Client: A tyrosine on a loop is the only aromatic residue at this site on a bacterial anti-sigma factor antagonist. What does the surface around it want from a 66-residue minibinder?

Target sequence: MNITIQKSNDMVLVSIEGNIESTTIRPFTDEIENILNYNKNVRIDLAAAHYIDSSGIRALLTLMKKLKENGKTLVIINSSENIKRILQLSSLQEVLKFS

Starting binder: SPKENLKQLERLQKSFPAILETLKEFFKSQGYDDEEVDEYIEKHRKRSIKKIKKYRKKIEKKIKKQ

Co-folded model of the target and the binder:
Amino acid sequence: MNITIQKSNDMVLVSIEGNIESTTIRPFTDEIENILNYNKNVRIDLAAAHYIDSSGIRALLTLMKKLKENGKTLVIINSSENIKRILQLSSLQEVLKFS
Amino acid sequence: SPKENLKQLERLQKSFPAILETLKEFFKSQGYDDEEVDEYIEKHRKRSIKKIKKYRKKIEKKIKKQ
């Protein structure tokens, strides 16, 4: 997976390219502490991501929990039809915020 | 394609128990009582299984039409 982080005054944009699964998740999990250290609201852009598994979901929930502990939010944007389907079938739209 | 959609659904079905455990851990970490979490997770599981079964039938119909 490729990960790009763009910072502004108000937020951090994290763009993920490729699949979000146990064999590819390490670049994202390695960045969690850096993302948190910006102390800003976070948006995850999944426009270039096609698949997510339980490891990807765990990583997103971990980041969301840690952001919430600091009064910050996680929002997922630009999910592909495939990722939206996975999240809808898993009923995760009740837990993760999407825009 | 319908065949790719079926492969992805099967991957989801295989990983779904781990997704539920992840959600259970998440809600417990938010301070919800164990009984509330267990009840929510069971309702969540049943709802998702129904959605998955409906979607699988839809894909299988499309494969037969191709």

Consultant: Every structure and outcome here is a computed prediction, with nothing measured. The binder's first helix runs from that tyrosine, target Y51, across a hydrophobic patch that includes I57, L92 and V95. Its second helix hydrogen-bonds to the target's Q88 to S91 stretch and to E94. Each mutant is made from the running best, initially the starting binder.

Client: Following R11Y+L23H, how does the binder compare with the running best?

Consultant: It is predicted to bind far worse. In the first helix, binder R11 forms a salt bridge with target E21 and leans on Y51, while binder L23 sits against target L92 and V95. The mutant cannot be placed reliably, so its contacts are unknown. Losing a charge pair and putting polar histidine on a greasy patch could both contribute.

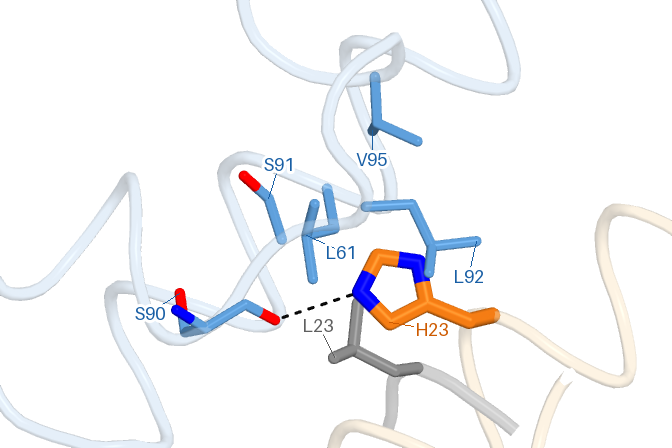
L23H is shown with the old side chain gray, the new one orange, and target residues including L61, L92 and V95 blue. Only one of the repeated predictions is pictured each time, with dashes for its possible hydrogen bonds; the description keeps to bonds found in a majority of the models.

Client: Can you tell me whether L12Y+F27W damages the interface?

Consultant: Yes, predicted binding suffers. Binder L12 lies against target I86 and L89; tyrosine keeps I86 but trades L89 for a hydrogen bond to S90. Binder W27 meets target V95 as the phenylalanine does. Elsewhere, contacts with target Y51 and L92 and a hydrogen bond to R58 are lost. The larger residues may displace the first helix, though neither can be blamed alone.

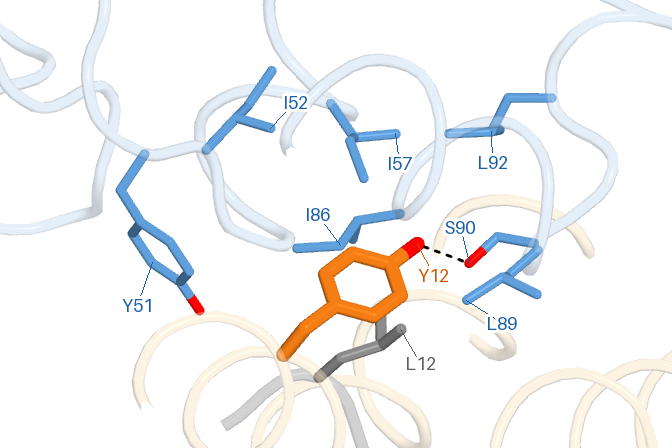
L12Y is shown among target residues including Y51, I86, L89 and S90.

Client: What's the effect of Q8E?

Consultant: Neutral, by prediction. Binder Q8, early in the first helix, rests on target Y51 and hydrogen-bonds to N82. Glutamate only grazes them, suggesting that glutamine's contacts add little. Q8 stays.

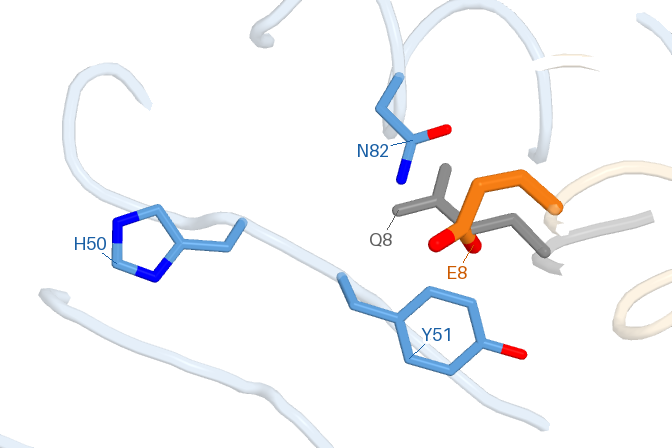
Q8E is shown beside target H50, Y51 and N82.

Client: Is the F26E mutant a stronger binder than the running best?

Consultant: No, it is modelled as weaker. Binder F26, late in the first helix, covers target M64, K65 and V95. Glutamate hardly reaches target L61 and K65, and binder S29 and Q30 lose their hold on target K65 and K68. Despite those nearby lysines, an acid seems a poor replacement for the ring's nonpolar surface.

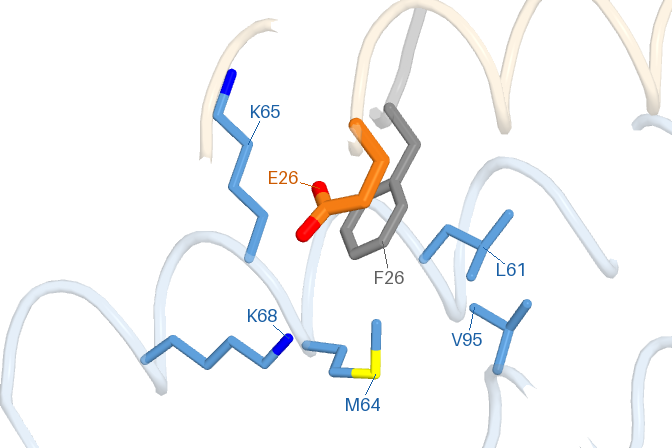
F26E is shown with target L61, M64, K65, K68 and V95.

Client: Does F16Y leave affinity intact?

Consultant: Yes, predicted affinity is intact. Either ring, midway along the first helix, lies against target S90, so there appears to be room for the hydroxyl. Binder I19 loses touch with target L92 at no evident cost. With no gain, F16 stays.

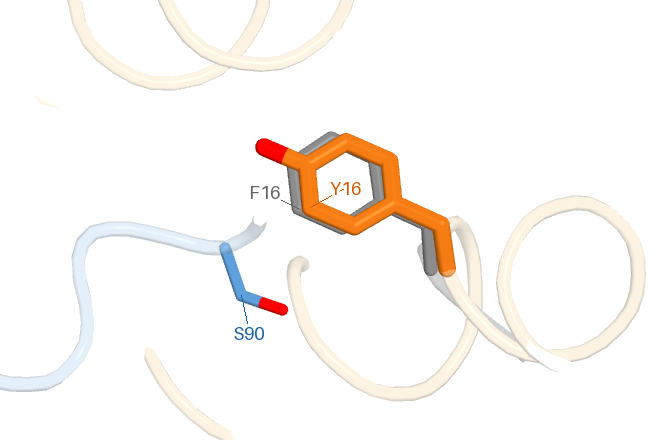
F16Y is shown next to target S90.

Client: Rate F16D: helps, hurts, or neutral?

Consultant: It hurts predicted binding. Aspartate gives up the ring's contact with target S90 and finds no lasting partner, while binder S48 loses its hydrogen bond to target S91. Since tyrosine is tolerated, this position probably needs a bulky, uncharged side chain to support the nearby interface.

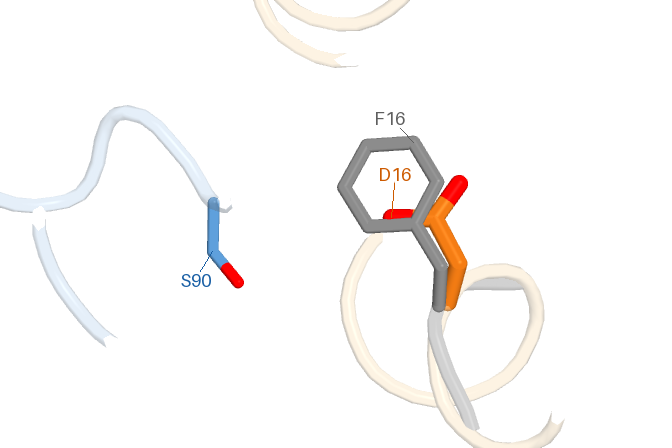
F16D is shown next to target S90.

Client: How does the binder compare with the running best after L23E+K51A?

Consultant: Its predicted binding is far worse, and no trustworthy bound arrangement emerges. Glutamate brings a charge to where binder L23 meets target L92 and V95. Alanine removes the second-helix lysine that lies along target L89 and hydrogen-bonds to S91 and the Q88 backbone. Both mutants with a polar residue at binder position 23 fare badly, which suggests it needs a hydrophobe, but each carries another mutation.

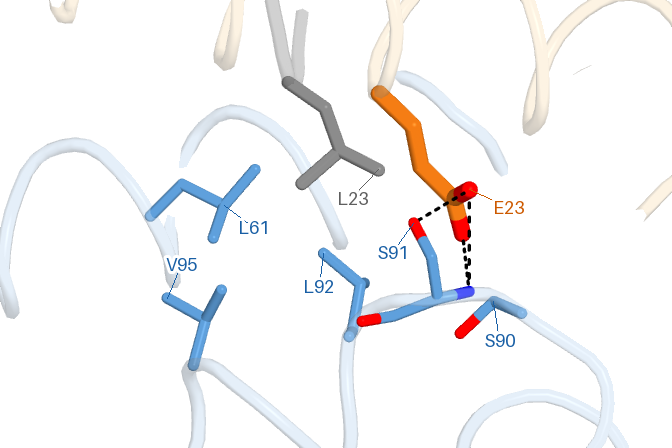
L23E is shown among target residues including L61, L92 and V95.

Client: Would S15D damage the interface?

Consultant: No, it is expected to benefit binding. Binder S15, in the first helix, simply touches target S54. Aspartate also reaches target D53 and hydrogen-bonds to both the backbone and side chain of S54. That serine begins a helix, where exposed backbone NH groups suit a carboxylate, which plausibly outweighs repulsion from D53. Binder T22 also gains contact with target I57. S15D is carried forward as the running best.

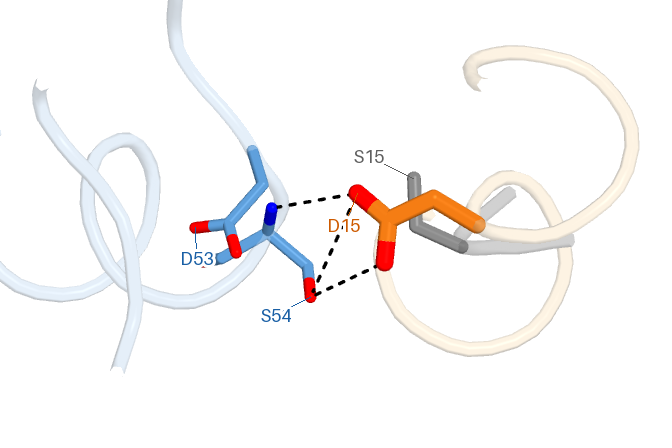
S15D is shown with target D53 and S54.

Client: What does A18E do to binding?

Consultant: The prediction is neutral. Binder A18, in the first helix, only brushes target S54. Glutamate settles against it and forms a salt bridge with target R58. Water competes for exposed charges, which may be why the new pair brings no gain. It is not kept.

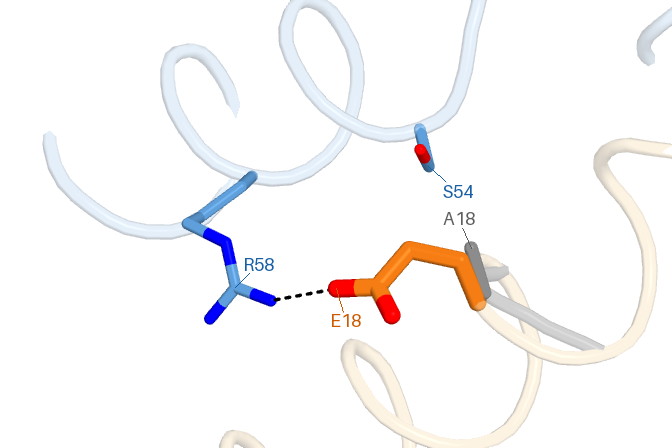
A18E is shown with target S54 and R58.

Client: Is Y55Q stronger than the running best?

Consultant: No, it is computed to be weaker. Binder Y55, in the second helix, lies across target R85 and L89 and hydrogen-bonds to R85. Glutamine holds neither, and binder S48 and K51 lose backbone partners at target S90 and Q88. The ring probably steadies this part of the helix.

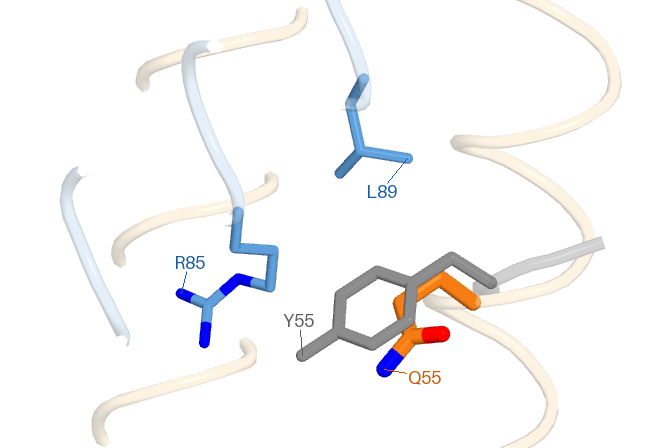
Y55Q is shown with target R85 and L89.

Client: Is affinity preserved with A18L?

Consultant: Yes, modelled affinity holds. Leucine, like alanine, only skims target S54, and binder D15 loses contact with target D53. Binder position 18 looks peripheral, since neither charge nor hydrophobic bulk changes the outcome. A18 stays.

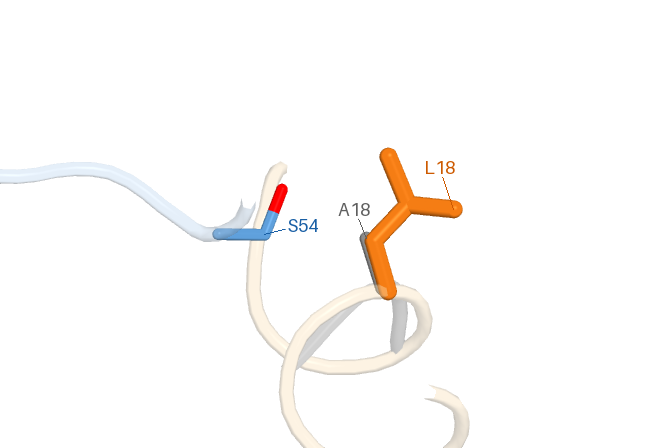
A18L is shown beside target S54.

Client: Does R11P+R47Y help, hurt, or make no difference?

Consultant: It hurts predicted binding severely. Proline still touches target Y51, as binder R11 does, but lacks the backbone NH a helix relies on. In the second helix, tyrosine forfeits binder R47's salt bridge to target E94 and finds no replacement. Binder Q8, D15 and S48 also lose contacts, although binder I52 gains target L89. Helix distortion, the lost charge pair or both could be responsible.

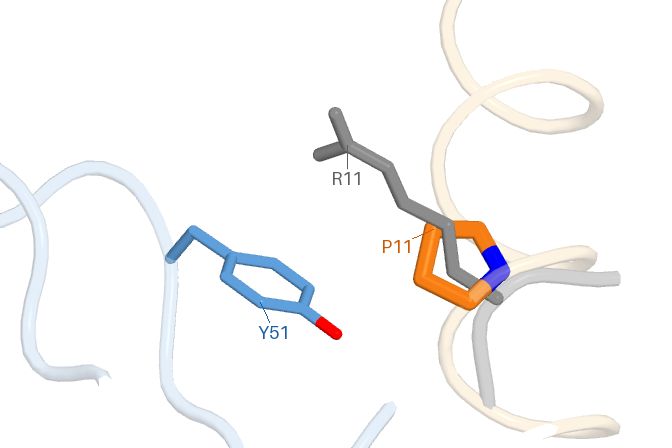
R11P is shown beside target Y51.

Client: With E25R+S48P, how does binding compare with the running best?

Consultant: It is predicted to be far worse. Binder E25, in the first helix, pairs with target R58; arginine reverses the charge and loses that partner. Binder S48, in the second helix, hydrogen-bonds to target S91 and the backbone of L89 and S90, whereas proline merely touches L89. Binder D15 also loses its hydrogen bonds to target S54 as new ones form around target H50 and Y51. That suggests a shifted binder, with neither mutation isolated as the cause.

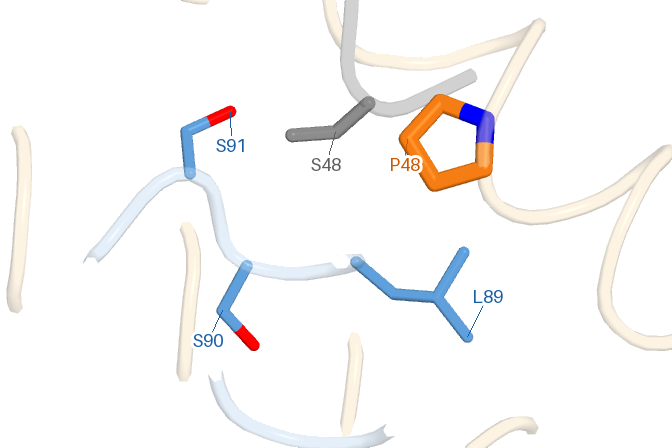
S48P is shown with target L89, S90 and S91.

Client: Can you say whether S48L damages the interface?

Consultant: Yes, binding is expected to suffer. Leucine rests on target L89 but cannot make serine's side-chain hydrogen bonds. Binder H44 gains a hydrogen bond to target S91, yet binder R47 loses target E94 and binder F16 loses target S90. Leucine suits helices, so the likely problem is that this spot needs something small and polar.

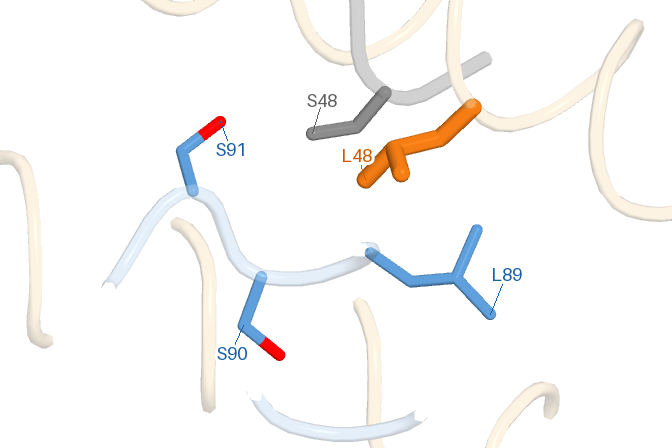
S48L is shown with target L89, S90 and S91.

Client: What's the effect of L12Y+Q30S?

Consultant: Neutral, as modelled. Binder Y12 keeps leucine's contacts with target I86 and L89 and adds hydrogen bonds to S90, while binder F16 and S48 each give up an interaction with that serine. Shortening binder Q30 loses its hydrogen bond to target K68, but binder S29 now hydrogen-bonds to target K65. Gains and losses may cancel, and the pair is not kept. Tyrosine can evidently fit, which casts suspicion on F27W earlier, though the backgrounds differ.

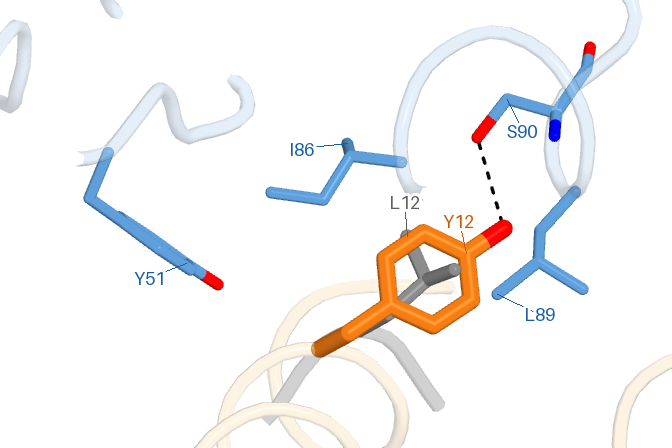
L12Y is shown with target Y51, I86, L89 and S90.

Client: Is the Q8M+I52M mutant a stronger binder than the running best?

Consultant: Yes, it is predicted to be stronger. Binder Q8 rests only on target Y51 at this stage, whereas methionine also reaches R85 and I86. In the second helix, binder I52 scarcely meets target L89, and methionine lies firmly against it. Flexible nonpolar chains seem to fill out this end of the interface, although their separate shares are unknown. Both join S15D in the running best.

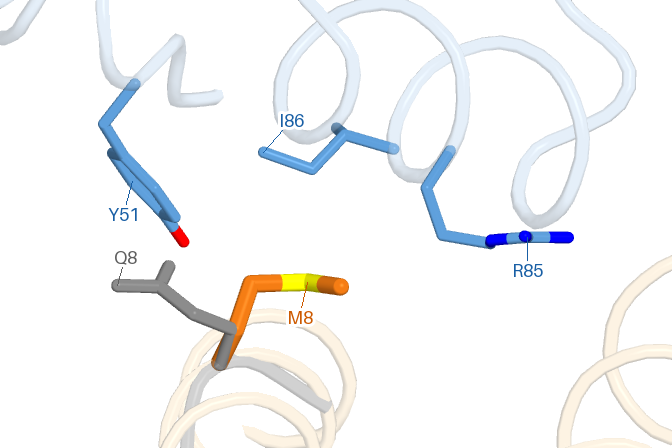
Q8M is shown with target Y51, R85 and I86.

Client: Does E25T leave affinity intact?

Consultant: Yes, computed affinity is about the same. Threonine loses binder E25's salt bridge with target R58 and makes no stable contact, so the bridge appears dispensable. This points toward proline in E25R+S48P, though reversing a charge can cost more than removing it. E25 stays.

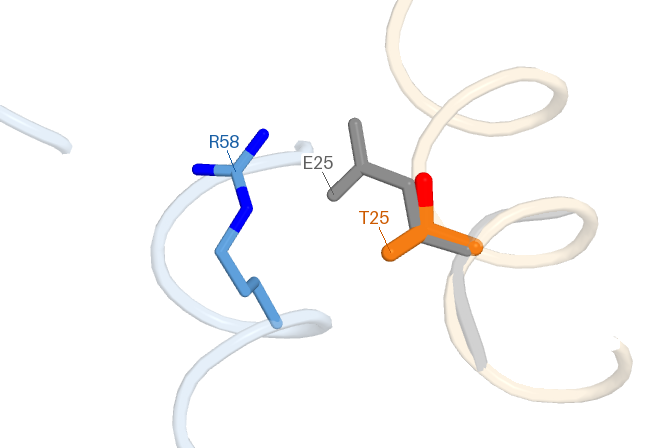
E25T is shown beside target R58.

Client: How would you rate T22V: helps, hurts, or neutral?

Consultant: It helps predicted binding. Binder T22, in the first helix, sits against target I57 and R58 and hydrogen-bonds to R58. Valine swaps the hydroxyl for a methyl, giving up that bond while keeping both neighbours and adding target S54. The backbone of binder L12 also gains a hydrogen bond to target Y51. Nonpolar fit apparently matters more here than bonding to the arginine. T22V is kept.

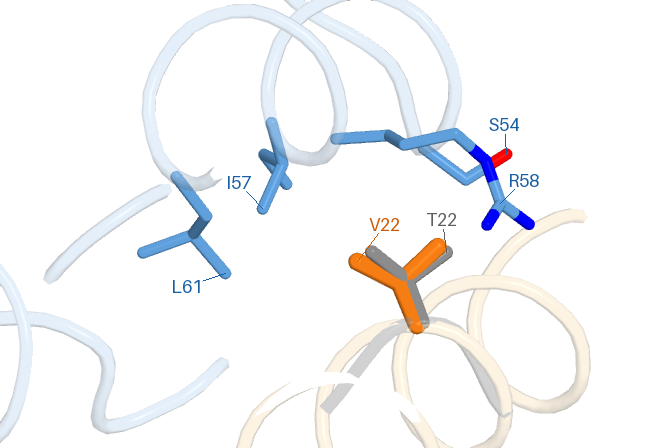
T22V is shown with target S54, I57, R58 and L61.

Client: Which design is best overall?

Consultant: The one carrying Q8M+S15D+T22V+I52M. It is predicted to bind far better than the start, with a confidently modelled interface.

Final binder: SPKENLKMLERLQKDFPAILEVLKEFFKSQGYDDEEVDEYIEKHRKRSIKKMKKYRKKIEKKIKKQ

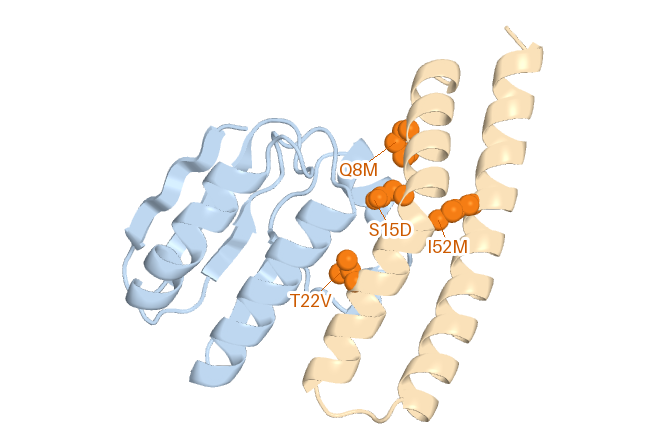
The final complex is shown with the target pale blue, the binder pale orange, and the side chains changed by Q8M+S15D+T22V+I52M as orange spheres.

Client: So what does this target want from a binder?

Consultant: The predictions favor a long nonpolar face. Binder I19, V22, L23, F26 and F27 cover the target patch around I57, L61, M64, L92 and V95. Binder M8, L12, M52 and Y55 cover target Y51, R85, I86 and L89. Rings at binder positions 16, 26 and 55 do better than the smaller polar replacements tried.

They also favor short polar side chains where target backbone is available: binder D15 at target S54, and binder S48 at target L89 to S91, flanked by binder H44 and K51. Salt bridges to target R58 seem optional. Those from binder R11 and R47 to target E21 and E94 are sensible to retain, though neither arginine is changed alone.

The predictions argue against acids at binder positions 16 and 26 and hydrophobic bulk at 48. Less certainly, because the evidence comes from paired mutations, they also disfavor polar residues at 23 and proline within either helix.